An antibody against the Veg protein of a Tissierellia bacterium must bind a small surface crowded with charged side chains, paying for the water it displaces with well-placed contacts. Every structure and every verdict on binding here comes from calculation, not experiment.

Target: MNTVKTLQDIRRTMEDLIGEQVQLRTDKGRKRIIIKEGIVTATYPSLFVVDVGEGSRERMVSFSYADIVTETVIVTLLHGEMPQ

Starting antibody Fv: VH: DVQLQESGPSLVKPSQTLSLTCSVTGDSVTSGAWSWIRKFPGNRLEYMGYVRPSGKTYYNPSLKSRISITRDTSKNQYYLDLNSVTTEDTATYYCANRGLKYWGQGTLVTVSA VL: DIVLTQSPATLSVTPGNSVSLSCRASQSVSTFLHWYQQKSHESPRLLIKFADTLMSGIPSRFSGSGSGTDFTLSINSVETEDFGMYFCQQMSSRNLTFGGGTKLEIK

Predicted structure:
Amino acid sequence: MNTVKTLQDIRRTMEDLIGEQVQLRTDKGRKRIIIKEGIVTATYPSLFVVDVGEGSRERMVSFSYADIVTETVIVTLLHGEMPQ
Amino acid sequence: DVQLQESGPSLVKPSQTLSLTCSVTGDSVTSGAWSWIRKFPGNRLEYMGYVRPSGKTYYNPSLKSRISITRDTSKNQYYLDLNSVTTEDTATYYCANRGLKYWGQGTLVTVSA
Amino acid sequence: DIVLTQSPATLSVTPGNSVSLSCRASQSVSTFLHWYQQKSHESPRLLIKFADTLMSGIPSRFSGSGSGTDFTLSINSVETEDFGMYFCQQMSSRNLTFGGGTKLEIK
């Protein structure tokens, strides 16, 4: 069950995912859903960064913690247990 | 623009604890996860483990009873302690971020009587 | 542990020729396979991440391919600066593992 979380709670959760393989499901608007896999590399006060593989160019994507609250992006751990 | 630098002794006696420091500049130690890696003579690389911003760690199972990785956020440093070393622990030790994009220059630690 | 097997162990090449280096994983790592170059007395340098994504600042003569268990690093028209050790590394598990390396040397 997803509980309503503060932005700080979400930041703490994302900090514990640094180094983990995740799936990102994003809603780009216009009913376009994009799914990517990557590794969470860093967290910052207002955003987190995921390193995704995509063709022959380096690709880092970032999202705000608000994007998780609004479900603009849904982050799912692909392997292992969620860190405490 | 992230830079890492290892420091510590170059010679450690068997049965002692190997202790190294990694100084991080250009990013906060609390914004990512930070690793230790070692390279043995003969070019074999071994991942040792990492520490997360929360202080939680992951250790290579082969080292789990002997290794400790900690951090000091006020100094922007993180540390390796490897207990009960033997000559088989002689290696070049590197600090790096979890993604292994940014590496320190490496420090050779020799374990010898 | 995920074992990465690199072949050949040593590859002798005349500058100007092209080469391919192999890395095989003991189980699928999807695309979470990276390639490093390490020259004498230097730290490893990340060349390619996620099997095929060339890092900024790496010459375009380097390329990577593969997914799952079989991966290739290719160097078109090898230059003298390219000689050294090459390692593959998987990041599919928390315990990162490296291949044993391929030494690229002048023929």
């Amino acid at each position: 069950m997803n509980t309503v979380k503060t932005l700080q709670d979400i930041r703490r959760t994302m900090e514990d995912l640094i180094g983990e393989q995740v799936q990102l499901r994003t809603d780009k608007g216009r009913k376009r859903i994009i799914i990517k896999e990557g590794i969470v590399t860093a967290t910052y006060p207002s955003l987190f960064v995921v390193d995704v593989g995509e063709g022959s160019r380096e690709r880092m994507v970032s999202f705000s913690y608000a994007d998780i609250v609004t479900e603009t992006v849904i982050v799912t751990l692909l392997h292992g247990e969620m860190p405490q | 623009d992230v830079q890492l630098q290892e420091s510590g002794p170059s010679l450690v006696k068997p049965s002692q604890t190997l202790s190294l420091t990694c100084s991080v500049t250009g990013d906060s130690v609390t914004s990512g996860a930070w690793s230790w890696i070692r390279k043995f003579p003969g070019n074999r690389l071994e991942y040792m483990g990492y520490v997360r911003p929360s202080g939680k760690t992951y250790y290579n199972p082969s080292l789990k009873s002997r290794i400790s990785i900690t951090r000091d956020t006020s100094k922007n440093q993180y540390y390796l302690d490897l207990n009960s070393v033997t000559t088989e622990d002689t290696a070049t030790y590197y600090c790096a971020n979890r993604g292994l994009k940014y590496w320190g220059q490496g420090t050779l630690v020799t374990v010898s009587a | 542990d995920i074992v990465l097997t690199q072949s050949p162990a040593t590859l002798s090449v005349t500058p100007g020729n092209s080469v391919s280096l192999s890395c095989r994983a003991s189980q699928s790592v999807s695309t979470f396979l990276h390639w490093y170059q390490q020259k004498s007395h230097e730290s490893p340098r990340l060349l390619i991440k996620f099997a095929d994504t060339l890092m900024s600042g790496i010459p375009s003569r380097f390329s990577g391919s593969g997914s799952g268990t079989d991966f290739t690093l290719s160097i078109n028209s090898v230059e003298t600066e390219d000689f050294g050790m090459y390692f593959c590394q998987q990041m599919s598990s928390r315990n990162l593992t490296f291949g044993g390396g391929t030494k690229l040397e002048i023929k």

Numbering is sequential along each chain. Each mutant is compared with the parent, the best design so far. The first parent has no reliably predicted binding mode.

## Mutant 1

Heavy-chain p.Pro53Met (CDR-H2) with light-chain p.Lys49Arg (framework) weakens the modelled interaction. Neither antibody docks convincingly, so contacts cannot explain the difference.

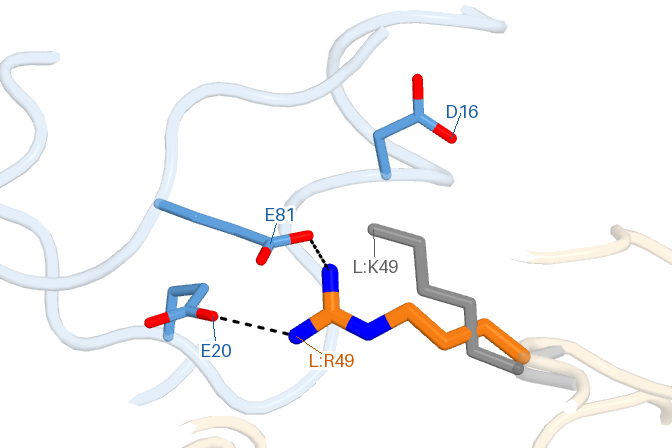
Light-chain p.Lys49Arg with target Asp16, Glu20 and Glu81, parent overlaid on the mutant's pose (old side chain gray, new orange, target blue). In every panel, a dashed line is a polar contact in that particular model; the discussion ignores those that don't recur across predictions.

## Mutant 2

With light-chain p.Ser30Lys (CDR-L1) and p.Arg94Gln (CDR-L3), the modelled interaction becomes much stronger. A defined binding mode emerges, in which Lys30 forms a salt bridge with target Glu37 and Gln94 rests against target His79. Their contributions cannot be separated, and both pass into the new parent.

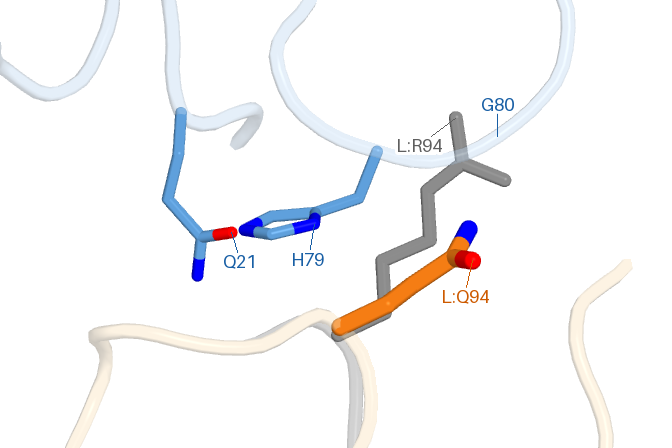
Light-chain p.Arg94Gln with target Gln21, His79 and Gly80, parent overlaid on the mutant's pose.

## Mutant 3

Heavy-chain p.Tyr50Phe (CDR-H2) and light-chain p.Ser93Thr (CDR-L3) together give a weaker modelled interaction. Tyr50 hydrogen-bonds to and lies against target Glu20, whereas phenylalanine, lacking the hydroxyl, only grazes it. Thr93 loses serine's backbone hydrogen bond to target Gln21. Either loss could matter, despite new contacts elsewhere.

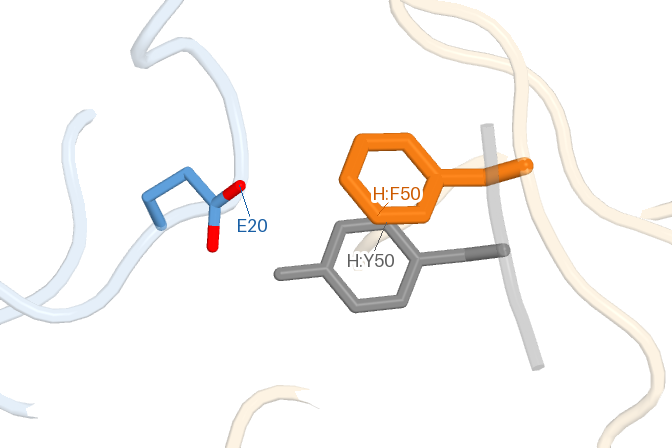
Heavy-chain p.Tyr50Phe with target Glu20.

## Mutant 4

Light-chain p.Phe32Arg (CDR-L1) weakens the modelled interaction sharply. Phenylalanine covers target Glu37, Gly38 and Gly53. Arginine pairs with Glu37 and contacts target Leu78, but the antibody binds in a different orientation. A flat ring probably suits this glycine-rich patch better than a flexible charge.

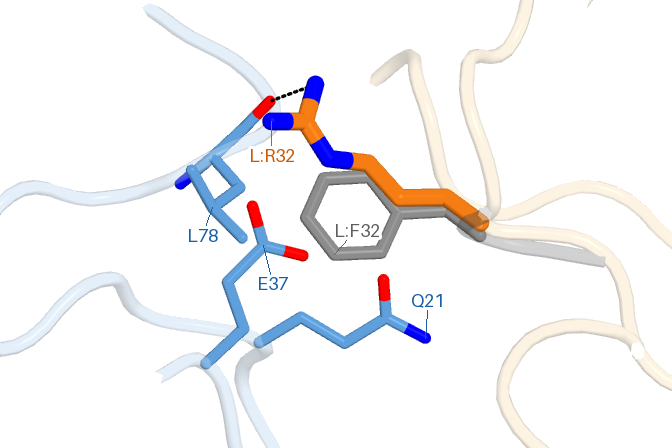
Light-chain p.Phe32Arg with target Gln21, Glu37 and Leu78, parent overlaid on the mutant's pose.

## Mutant 5

Combining heavy-chain p.Ser31Gly (CDR-H1) with light-chain p.Lys49Gly leaves the modelled interaction far weaker. Either residue at heavy-chain 31 merely brushes target Ile18, while removing Lys49 abolishes a salt bridge to target Asp51. That loss is the likelier cause, although it is not isolated.

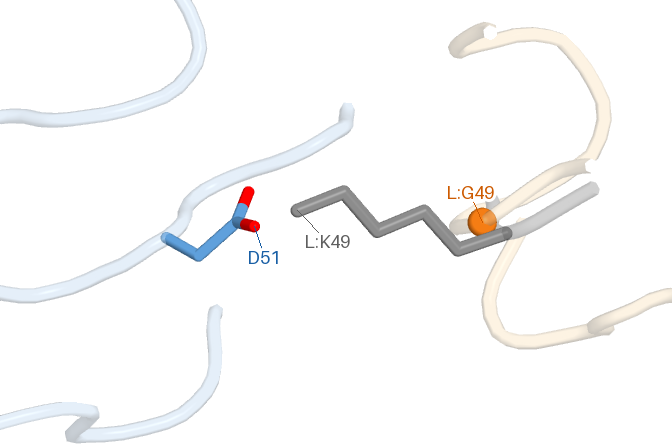
Light-chain p.Lys49Gly with target Asp51.

## Mutant 6

The change light-chain p.Phe50Asn (CDR-L2) yields a weaker modelled interaction. The ring spans target Ile39, Asp51, Gly53 and Arg59. Asparagine instead hydrogen-bonds to Asp51 and Arg59, and three CDR-L3 backbone hydrogen bonds vanish. Polar contacts apparently cannot replace this broad packing.

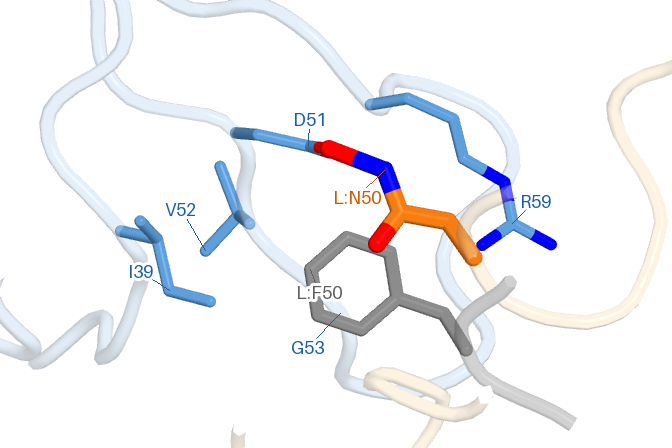
Light-chain p.Phe50Asn with target Ile39, Asp51, Val52, Gly53 and Arg59.

## Mutant 7

After heavy-chain p.Ala33Glu (CDR-H1), the modelled interaction is much weaker. Alanine lightly touches target Ile18, while glutamate leaves no dependable binding mode. A larger, negative side chain may be unwelcome near target Asp16 and Glu20.

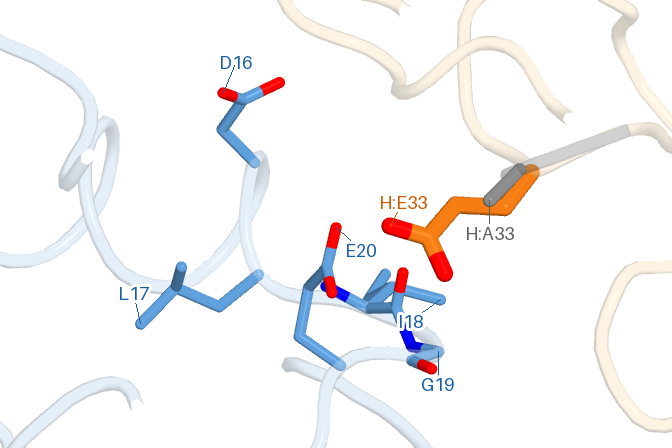
Heavy-chain p.Ala33Glu with target Asp16 through Glu20, mutant overlaid on the parent's pose.

## Mutant 8

Heavy-chain p.Arg98Asp (CDR-H3) greatly weakens the modelled interaction. Arginine lies against target Gly19 and hydrogen-bonds to its backbone; with aspartate, the docking becomes uncertain. The shorter side chain cannot donate that bond and plausibly repels target Glu20.

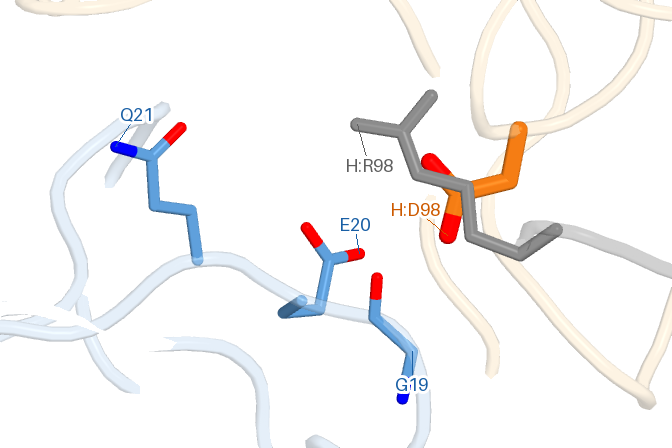
Heavy-chain p.Arg98Asp with target Gly19, Glu20 and Gln21.

## Mutant 9

With heavy-chain p.Arg98Gln, the modelled interaction is far weaker. No reliable complex replaces the one in which arginine holds target Gly19. Since glutamine is neutral and can donate hydrogen bonds, the position seems to need positive charge, reach, or both.

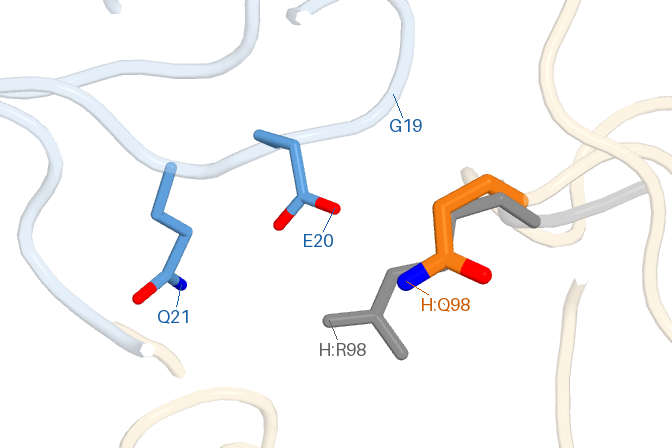
Heavy-chain p.Arg98Gln with target Gly19, Glu20 and Gln21.

## Mutant 10

Heavy-chain p.Pro53Lys makes the modelled interaction weaker. Proline sits against target Asp16. Lysine keeps that contact and adds a salt bridge to target Glu15, but the antibody shifts. Heavy-chain Arg98 trades target Gly19's hydrogen bond for pairing with Glu20, while heavy-chain Arg52 and light-chain Lys30 each lose a salt bridge. Proline's rigidity may keep the loop aligned.

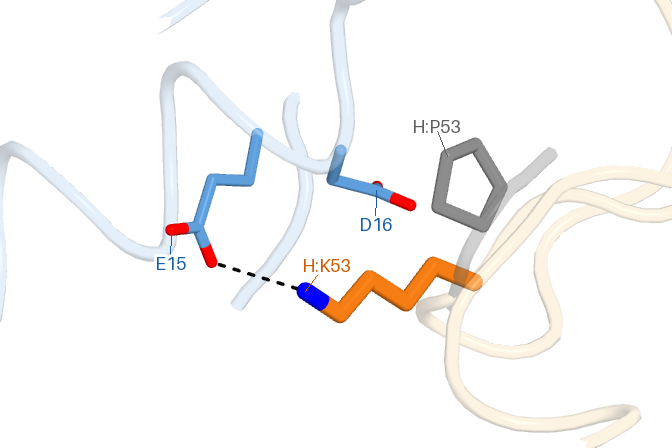
Heavy-chain p.Pro53Lys with target Glu15 and Asp16.

## Mutant 11

For heavy-chain p.Tyr50Ser, the modelled interaction weakens drastically. Tyrosine's hold on target Glu20 gives way to an ill-defined complex. Serine retains a hydroxyl but is presumably too short to deliver it.

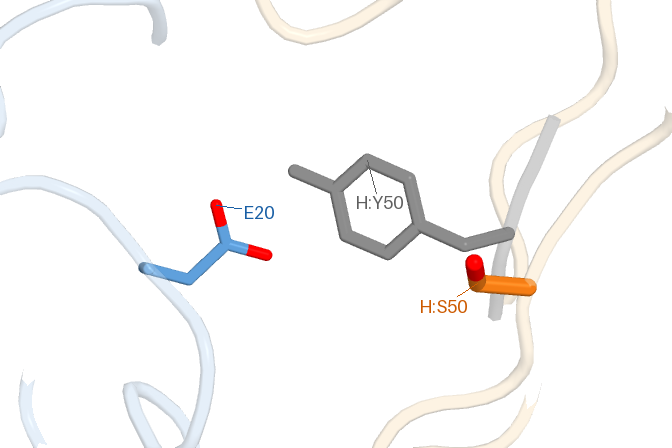
Heavy-chain p.Tyr50Ser with target Glu20.

## Mutant 12

Heavy-chain p.Arg98Lys leaves the modelled interaction essentially unchanged. Lysine reproduces both arginine contacts with target Gly19 and pairs with target Glu20, though two light-chain contacts lapse. Set beside aspartate and glutamine, this suggests that a long cation is what matters. The parent keeps arginine.

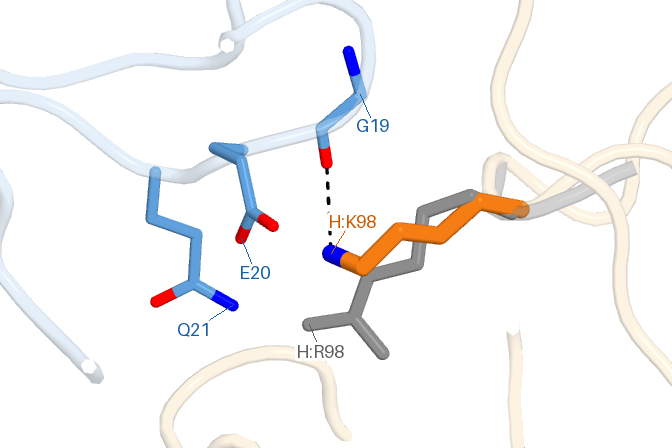
Heavy-chain p.Arg98Lys with target Gly19, Glu20 and Gln21.

## Mutant 13

Light-chain p.Asp52Ser (CDR-L2) makes the modelled interaction stronger. Aspartate's salt bridge to target Arg59 is replaced by a hydrogen bond to the target Gly55 backbone, and light-chain Lys49 gains a salt bridge to target Glu58. Removing a negative charge may help the loop settle among the target's acids. This mutant becomes the parent.

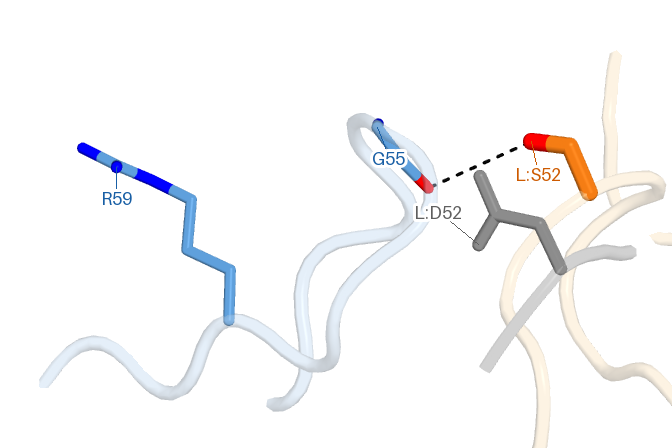
Light-chain p.Asp52Ser with target Gly55 and Arg59.

## Mutant 14

With heavy-chain p.Gly99Gln (CDR-H3), the modelled interaction gets stronger. Glycine makes no persistent contact, whereas glutamine lies against target Gly19, probably filling unused space. The change is carried forward.

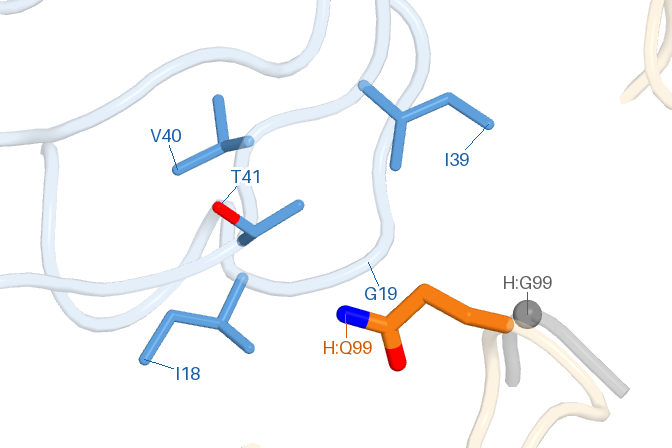
Heavy-chain p.Gly99Gln with target Ile18, Gly19, Ile39, Val40 and Thr41.

## Mutant 15

Under heavy-chain p.Arg52Lys (CDR-H2), the modelled interaction holds about level. Arginine bridges target Asp16 and Glu20; lysine still touches Asp16 but pairs with target Glu81. Heavy-chain Pro53 and Ser54 stop packing against Asp16, while light-chain Gln94 reaches Glu81. The exchanges seem to balance, and arginine stays.

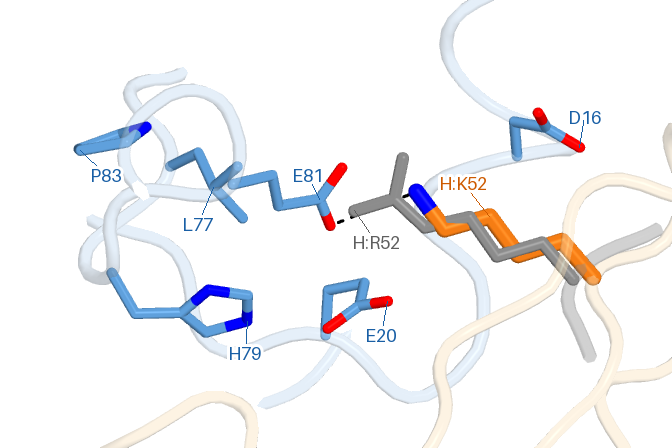
Heavy-chain p.Arg52Lys with target Asp16, Glu20, Leu77, His79, Glu81 and Pro83.

## Mutant 16

Heavy-chain p.Tyr50Ala weakens the modelled interaction. Alanine cannot reach target Glu20 as tyrosine does, and heavy-chain residues 52 to 54 lose contacts with target Asp16, suggesting that the ring also steadies the loop. The penalty is milder than serine's, but the parents differ.

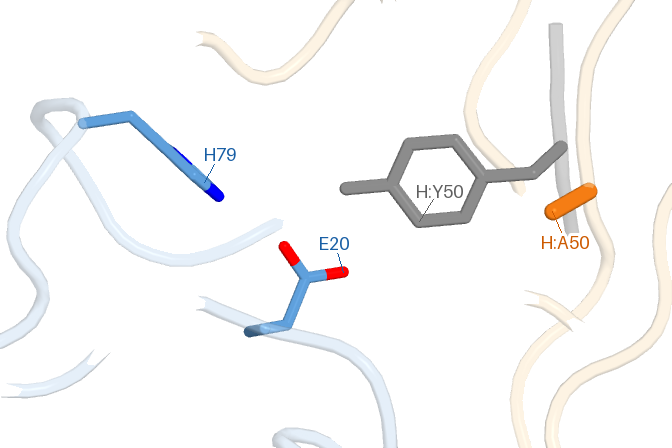
Heavy-chain p.Tyr50Ala with target Glu20 and His79.

## Mutant 17

Light-chain p.Phe50Tyr results in a weaker modelled interaction. Tyrosine retains most of the packing and hydrogen-bonds to the target Asp51 backbone, but leaves target Gly38. Despite gains elsewhere, heavy-chain Arg98 loses its hydrogen bond to target Gly19 and the salt bridge it has acquired with Glu20. The added hydroxyl may nudge the interface out of register.

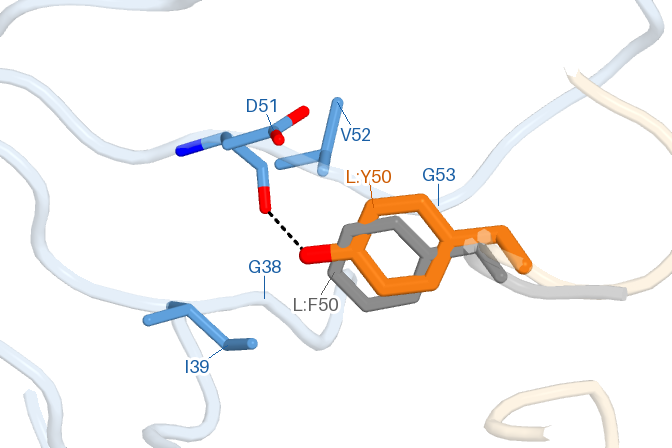
Light-chain p.Phe50Tyr with target Gly38, Ile39, Asp51, Val52 and Gly53.

## What the predictions favor

The best design is mutant 14, carrying light-chain p.Ser30Lys, p.Asp52Ser and p.Arg94Gln with heavy-chain p.Gly99Gln. Its modelled interaction is far stronger than the starting antibody's, and its interface is confidently predicted.

Final Fv: VH: DVQLQESGPSLVKPSQTLSLTCSVTGDSVTSGAWSWIRKFPGNRLEYMGYVRPSGKTYYNPSLKSRISITRDTSKNQYYLDLNSVTTEDTATYYCANRQLKYWGQGTLVTVSA VL: DIVLTQSPATLSVTPGNSVSLSCRASQSVKTFLHWYQQKSHESPRLLIKFASTLMSGIPSRFSGSGSGTDFTLSINSVETEDFGMYFCQQMSSQNLTFGGGTKLEIK

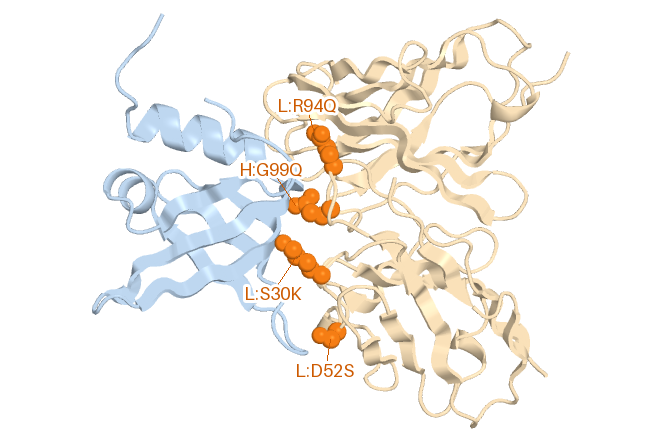
The final complex, target pale blue and antibody pale orange, with side chains that differ from the start as orange spheres.

Around target Asp16, Gly19 and Glu20, the predictions favor long cations at heavy-chain 52 and 98, with arginine and lysine comparable. They prefer tyrosine at heavy-chain 50 to reach Glu20, proline at 53 against Asp16, and glutamine over glycine at 99.

On the light chain, they favor phenylalanines at 32 and 50 over the surface around target Gly38, Ile39 and Gly53, and neutral serine at 52 beside Gly55. Light-chain Lys30 pairs with target Glu37, Lys49 with Asp51 and Glu58, and Gln94 contacts His79, although none of these three is tested alone.

The predictions disfavor acids at heavy-chain 33 and 98, small residues at heavy-chain 50, and polar replacements for the two light-chain rings. Positive charge is not a general remedy on this acidic site: an added salt bridge or hydrogen bond can accompany weaker predicted binding when existing contacts are disturbed.